Side-chain replacements in a minibinder against bacterial SufE

Target, the Fe-S metabolism associated protein SufE: MSSNTHSRPEKLDKIVQKFKRRDNPKQKYEQLLWYAQKLEPMPETEKTPENKVSGCVSQVYITSTLDQGKIFYQGDSDAQLVKGLVAFLIAGLNGLTPQEIITLTPDFIEETGLQVSLTPSRANGFINIFKKMQQQAIFLSH

Starting design, a minibinder of 64 residues: NVADELQDLIEQFISLERRYRIPKEDQRLFAAAMRAMESGDEAKMRRYRTELRAVVREIRRRNQ

The site on SufE combines the helical residues Pro25, Lys26, Tyr29, Glu30, Leu33, Gln80, Leu81, Ser121 and Arg122 with the loop residues Val57, Ala79, Leu118 and Thr119. The binder meets it mainly through helix 1, with further contacts from helix 2. All structures and binding outcomes here are computed, and none has been measured. Each mutant is made from and compared with the best design so far, called the incumbent.

The first mutant, Asp8Tyr, replaces a helix 1 aspartate that forms a salt bridge with target Arg122. Predicted affinity decreases. The tyrosine only grazes Arg122, and binder Asp4 also loses its packing and salt bridge with that arginine. A new hydrogen bond from binder Glu11 to the backbone of target Leu81 apparently cannot make up for the lost charge pairing.

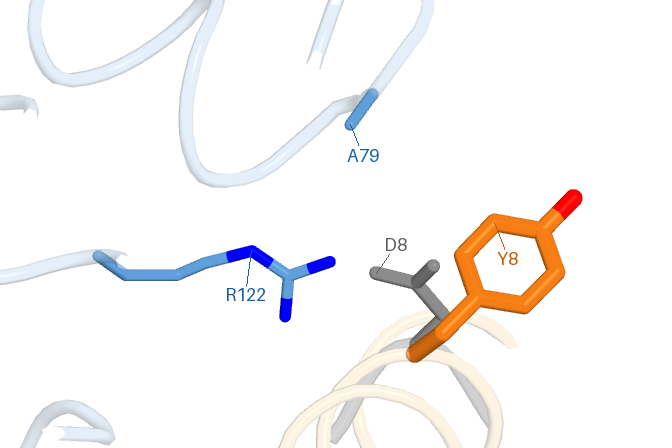
Asp8Tyr, with the old side chain in gray, the new one in orange, and target Ala79 and Arg122 in blue. Throughout, dashed lines are the polar contacts of just the one model drawn; the description keeps to bonds found in a majority of the models.

Gln7Trp alters a helix 1 glutamine that lies against target Leu81, Leu118 and Thr119 and hydrogen bonds to Tyr29, Arg122 and the Ser117 backbone. The mutant comes out far behind in the prediction. It cannot be placed reliably on the target, so its contacts are unknown, but the indole may be too large for the space.

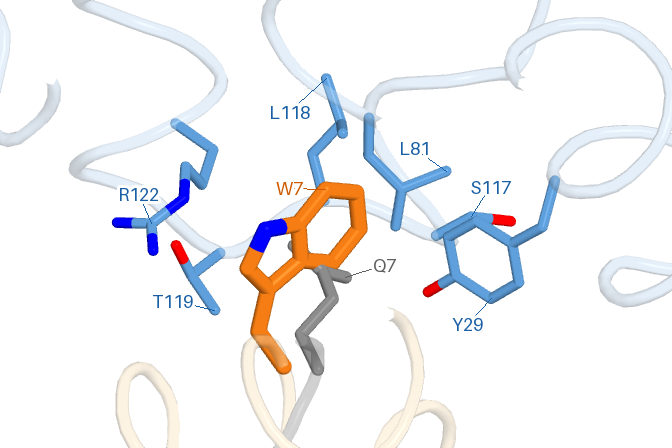
Gln7Trp among target Tyr29, Leu81, Ser117, Leu118, Thr119 and Arg122.

Further along helix 1, Ile14Glu changes a residue that rests on target Lys26, Tyr29 and Leu33. Predicted affinity is much lower, and no trustworthy binding arrangement emerges. A likely reason is the cost of stripping water from a carboxylate where a hydrocarbon side chain covered nonpolar surface.

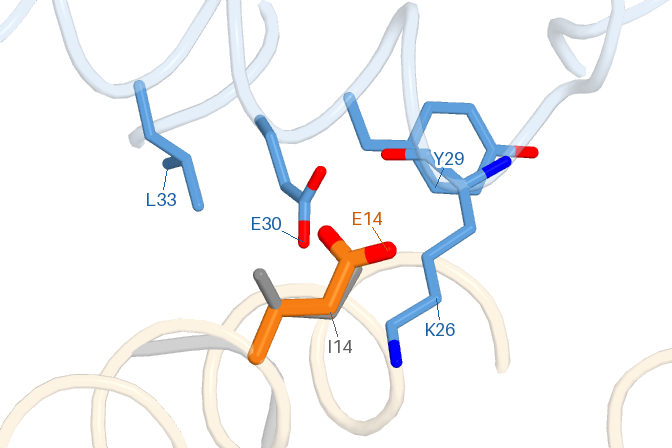
Ile14Glu laid onto the incumbent's pose, with target Lys26, Tyr29, Glu30 and Leu33.

Glu11Gly removes a helix 1 side chain that contacts target Leu33, Gln80 and Leu81. The modelled interface improves, and this mutant becomes the incumbent. Glycine only brushes the two leucines. Binder Gln7 gains a hydrogen bond to the backbone of target Thr119, while target Arg122 loses its hydrogen bond with Gln7 and its salt bridge with binder Asp4. Taking a charge away from the leucines may outweigh both these losses and glycine's low helix propensity.

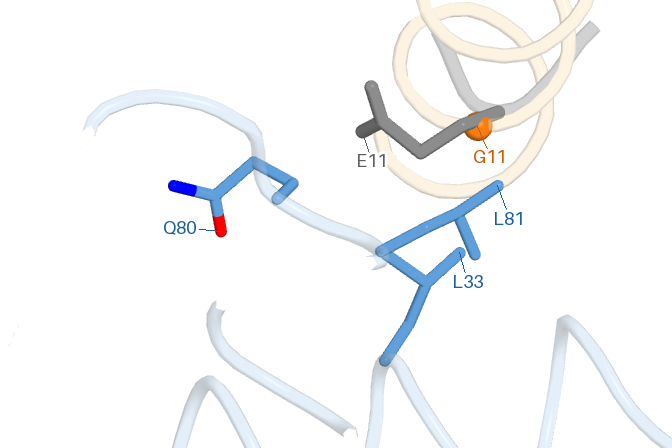
Glu11Gly beside target Leu33, Gln80 and Leu81.

On helix 2, Phe30Glu substitutes an acid for a ring that leans on target Lys26. Predicted affinity is lower. This is despite the glutamate keeping that contact and adding a salt bridge to the lysine, and binder Gln7 and Met37 gaining packing on target Tyr29. An exposed ion pair is probably worth less here than a phenyl ring along the lysine's aliphatic stem.

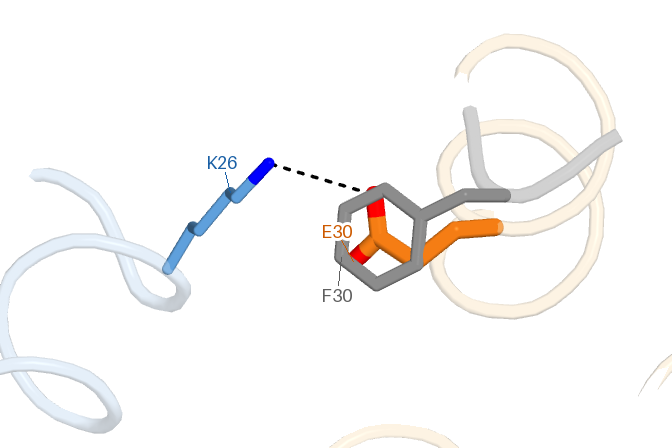
Phe30Glu next to target Lys26.

Asp8Phe puts a nonpolar ring in place of the aspartate paired with target Arg122. The modelled interface deteriorates. The ring settles on target Ala79, binder Asp4 trades packing on Arg122 for a salt bridge, binder Ile14 shifts from target Lys26 to Glu30, and binder Arg18 meets target Trp34. As with tyrosine, an aromatic group seems a poor exchange for the acid.

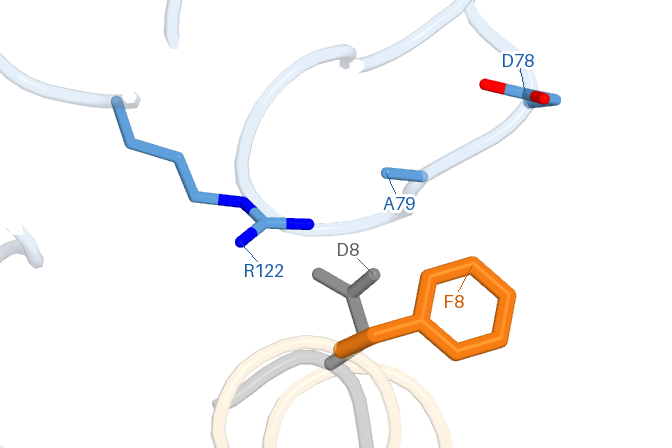
Asp8Phe with target Asp78, Ala79 and Arg122.

Gln7Tyr replaces the glutamine, which now hydrogen bonds to target Tyr29 and the backbones of Ser117 and Thr119 while still touching Leu81, Leu118 and Thr119. Predicted affinity decreases sharply. As with tryptophan, the binder's placement is uncertain, which suggests that large rigid rings do not fit here.

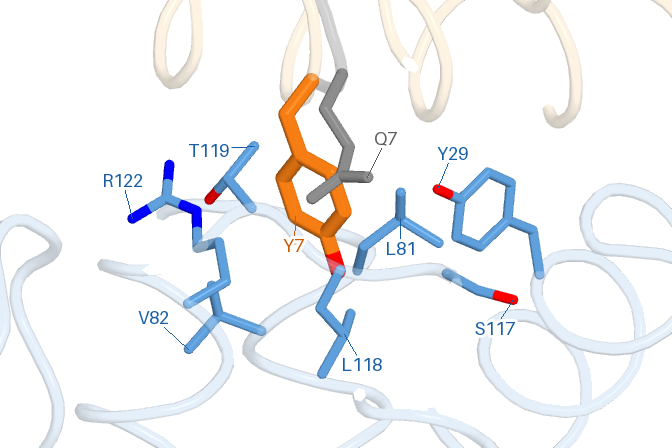
Gln7Tyr among target residues including Tyr29, Leu81, Val82, Leu118 and Thr119.

Ser15Ile enlarges a helix 1 serine that scarcely reaches target Leu33. Predicted affinity increases, and the replacement joins Glu11Gly in the incumbent. Isoleucine sits against target Leu33 and Gln80, probably extending the nonpolar contact over surface that serine is too short to cover.

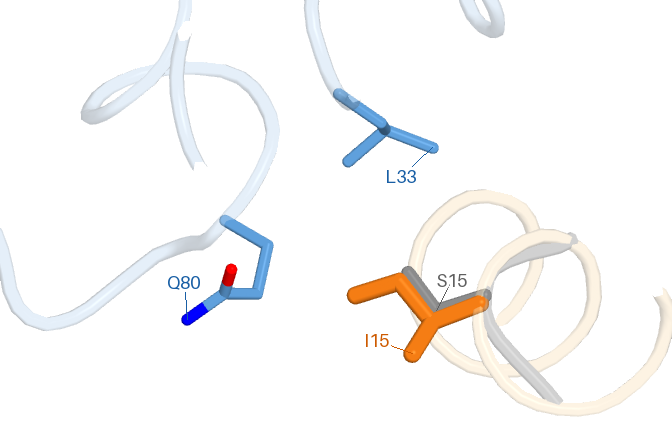
Ser15Ile beside target Leu33 and Gln80.

Arg35Ala shortens a helix 2 residue with no persistent target contact. Predicted affinity is essentially unchanged, and the incumbent stays. Alanine does not engage the target either, so this position appears to contribute little.

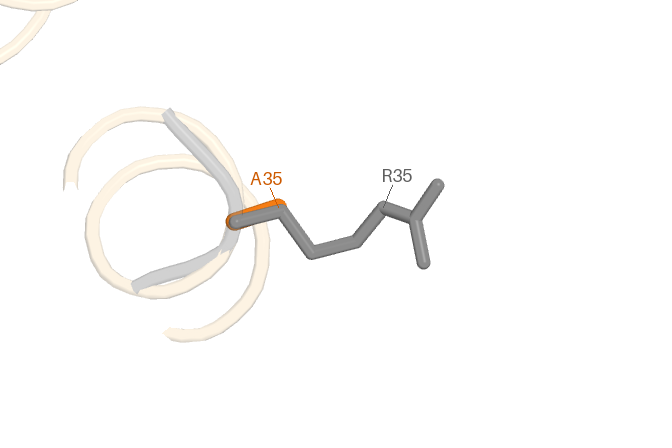
Arg35Ala, with no target residue near enough to draw.

Arg18Leu replaces a helix 1 arginine in marginal contact with target Trp34. This mutant comes out behind in the prediction. Leucine finds no lasting partner, although binder Ile14 gains contact with target Glu30 and binder Arg19 hydrogen bonds to target Gln37. The contacts do not clearly explain the result, but losing a positive charge near Glu30 may matter.

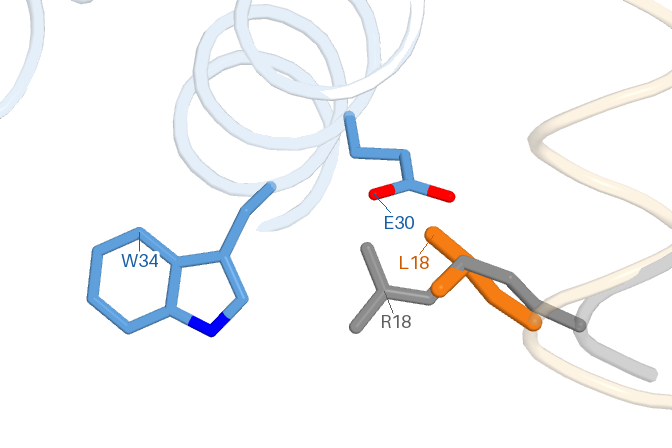
Arg18Leu with target Glu30 and Trp34.

Near the start of helix 1, Asp4Phe replaces an aspartate that hydrogen bonds to target Thr119 and Ser121 and lies against Arg122. The modelled interface deteriorates severely. Phenylalanine contacts target Val57 and Arg122, binder Gln7 regains its hydrogen bond to Arg122, and binder Glu38 reaches target Pro25. These gains presumably cannot replace the aspartate's hydrogen bonds, which a phenyl ring cannot reproduce.

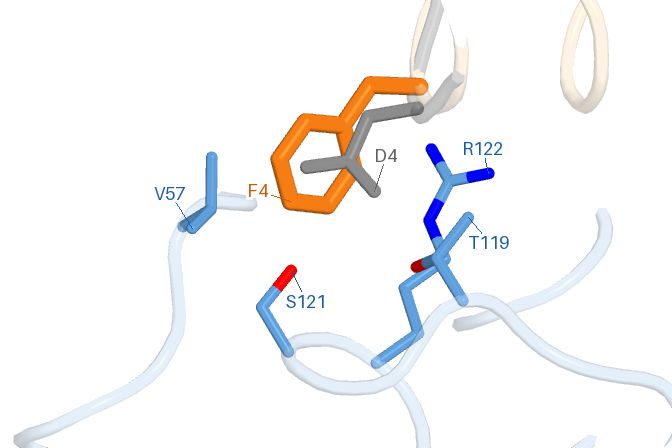
Asp4Phe with target Val57, Thr119, Ser121 and Arg122.

Arg18Lys exchanges the arginine that skims target Trp34 for another basic residue. The two designs come out about level in the prediction, and arginine is retained. Lysine rests against target Glu30. Set beside the leucine result, this suggests that positive charge matters more here than the exact side chain.

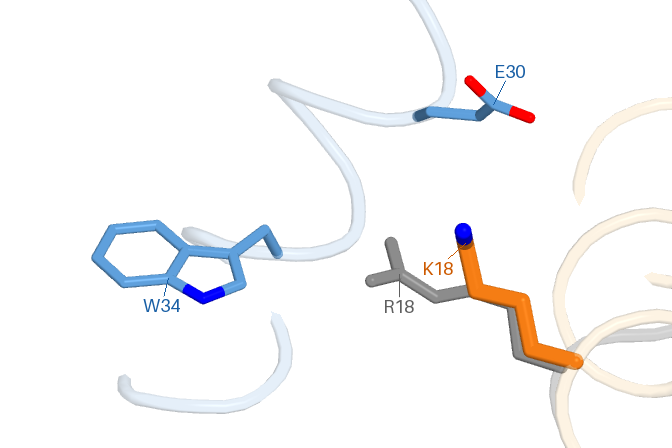
Arg18Lys with target Glu30 and Trp34.

Gln7Leu puts an aliphatic residue in place of the glutamine, with its packing on target Leu81, Leu118 and Thr119 and its hydrogen bonds to Tyr29 and the nearby backbone. Predicted affinity is higher, and the incumbent now carries Gln7Leu + Glu11Gly + Ser15Ile. Leucine gives up the hydrogen bonds and nestles against target Tyr29, Leu81, Leu118 and Thr119. This largely hydrophobic pocket seems to prefer a nonpolar side chain of about glutamine's size, which would also account for the tryptophan and tyrosine results.

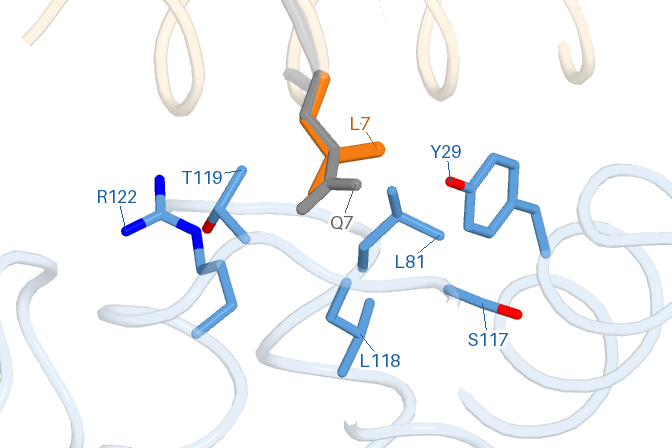
Gln7Leu among target Tyr29, Leu81, Ser117, Leu118, Thr119 and Arg122.

Phe30Tyr adds a hydroxyl to the helix 2 ring resting on target Lys26. Predicted affinity is far lower. The ring still meets the lysine, but binder Met34 loses its contacts with target Pro25 and Lys26. The hydroxyl may disturb the seating of helix 2, and both tyrosine and glutamate point to a preference for a nonpolar group here.

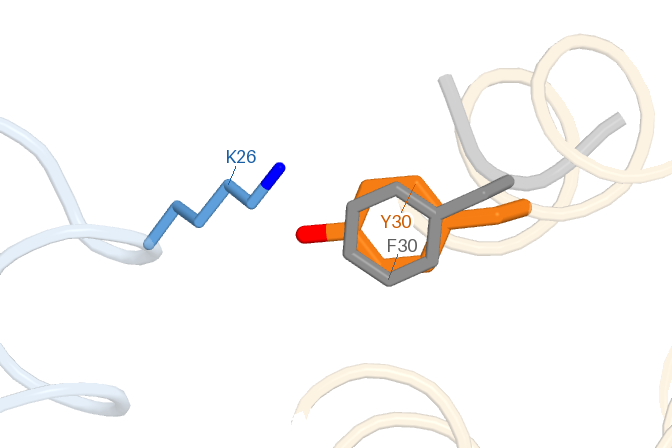
Phe30Tyr next to target Lys26.

Ile14Leu moves the branch point of the side chain covering target Lys26, Tyr29 and Leu33. The modelled interface is about as good as before, so isoleucine stays. Leucine keeps these contacts and adds target Glu30. Given the glutamate result, hydrophobic character probably counts for more than precise shape.

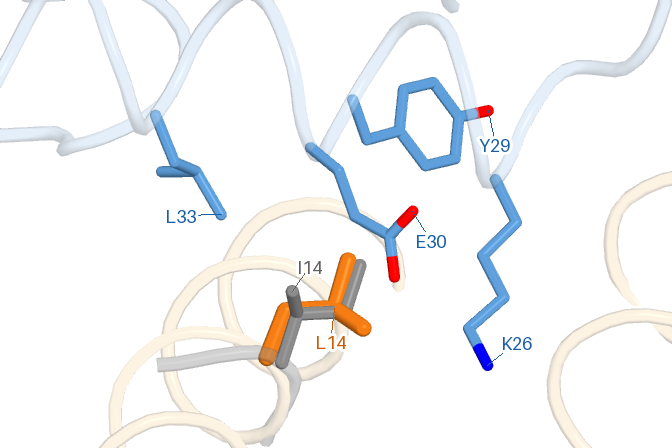
Ile14Leu with target Lys26, Tyr29, Glu30 and Leu33.

Gln12Glu introduces a charge at a helix 1 position that has no regular partner on the target. Predicted affinity holds roughly steady, and the replacement is not kept. The glutamate only just reaches target Gln80 and is probably too peripheral to matter.

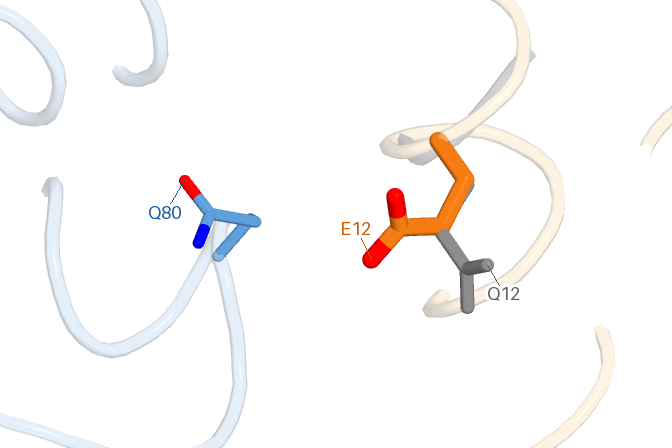
Gln12Glu near target Gln80.

Pro23Ser changes a binder loop residue that makes no sustained contact with SufE. The prediction shows no clear difference, and proline remains. Serine likewise stays off the target, and any added loop flexibility seems to have little effect.

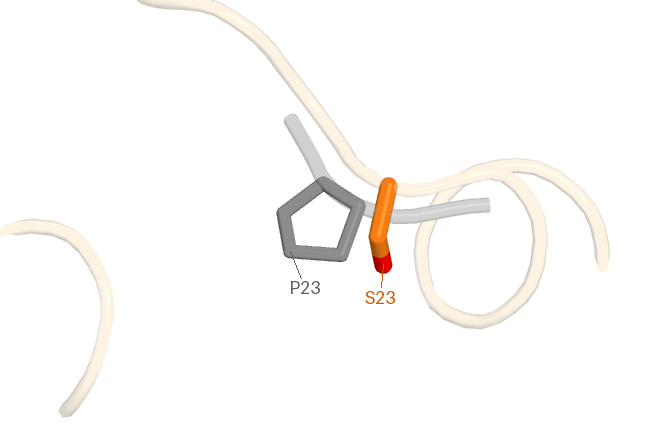
Pro23Ser, with no target residue close enough to show.

Asp8Lys reverses the charge of the aspartate bridged to target Arg122. Predicted affinity decreases greatly. Lysine makes no stable contact, and binder Asp4 also loses the salt bridge to Arg122 that it has in the incumbent. Repulsion from the arginine plausibly adds to the loss of pairing seen with the aromatic replacements.

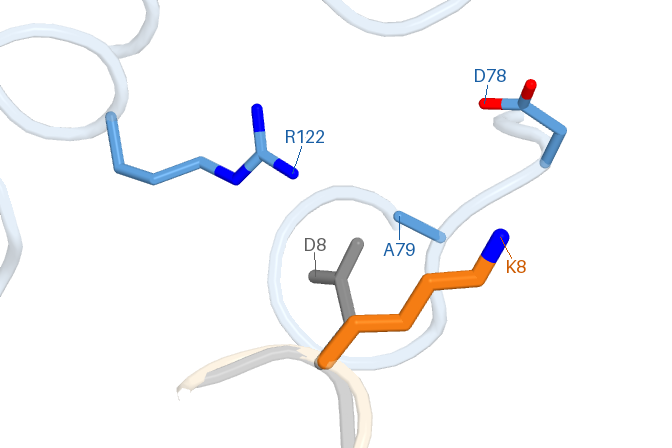
Asp8Lys with target Asp78, Ala79 and Arg122.

Ile15Tyr places an aromatic ring where isoleucine lies against target Leu33 and Gln80. The mutant comes out behind in the prediction. Tyrosine makes only glancing contact with both residues, and the salt bridge from binder Asp4 to target Arg122 is lost. A compact aliphatic group seems to fit this patch better than either a small polar residue or a long ring.

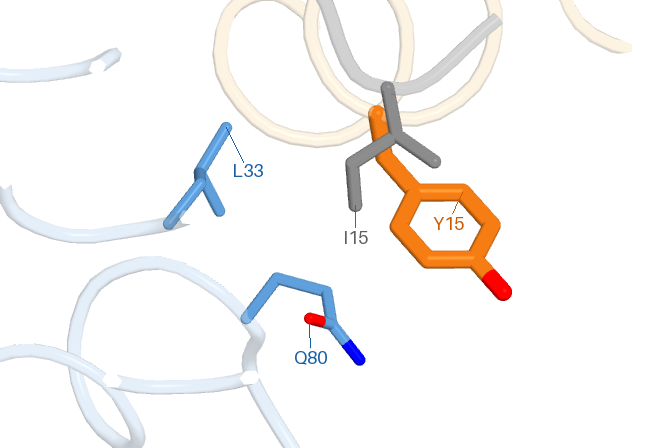
Ile15Tyr beside target Leu33 and Gln80.

The best design overall is Gln7Leu + Glu11Gly + Ser15Ile, which comes out far ahead of the starting design in the prediction and has a confidently modelled interface.

Its sequence is: NVADELLDLIGQFIILERRYRIPKEDQRLFAAAMRAMESGDEAKMRRYRTELRAVVREIRRRNQ

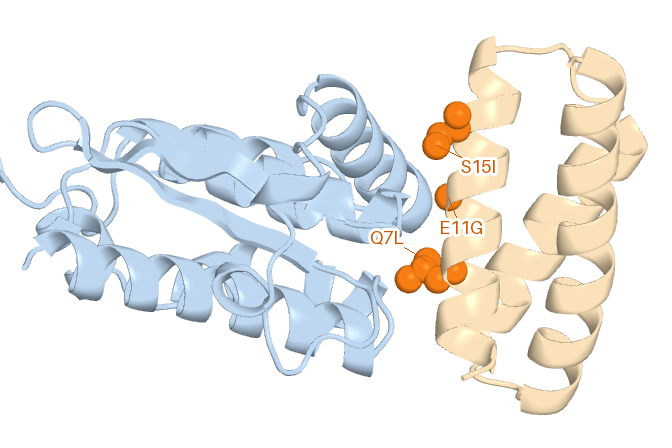
The final complex, with the target in pale blue, the binder in pale orange and the side chains that differ from the start as orange spheres.

Against this face of SufE, the predictions favor a stripe of medium-sized aliphatic residues along helix 1. Binder Leu7 fills the pocket formed by target Tyr29, Leu81, Leu118 and Thr119, isoleucine or leucine at position 14 covers target Lys26, Tyr29 and Leu33, and binder Ile15 extends the contact to target Gln80. At binder position 11, glycine is preferred to glutamate. The predictions also favor acids near target Arg122, with binder Asp8 pairing with it and binder Asp4 also hydrogen bonding to target Thr119 and Ser121. A plain phenyl ring suits binder position 30, and a basic residue suits position 18. Binder Ile10 and Met34 add packing and Glu17 pairs with target Lys26, although these positions are untested.

The changes predicted to be harmful are aromatic rings at binder positions 4, 7, 8 and 15, a positive charge at 8, an acid at 14, leucine at 18, and added polarity at 30. The replacements tried at 12, 23 and 35, at or beyond the edge of the interface, make little predicted difference.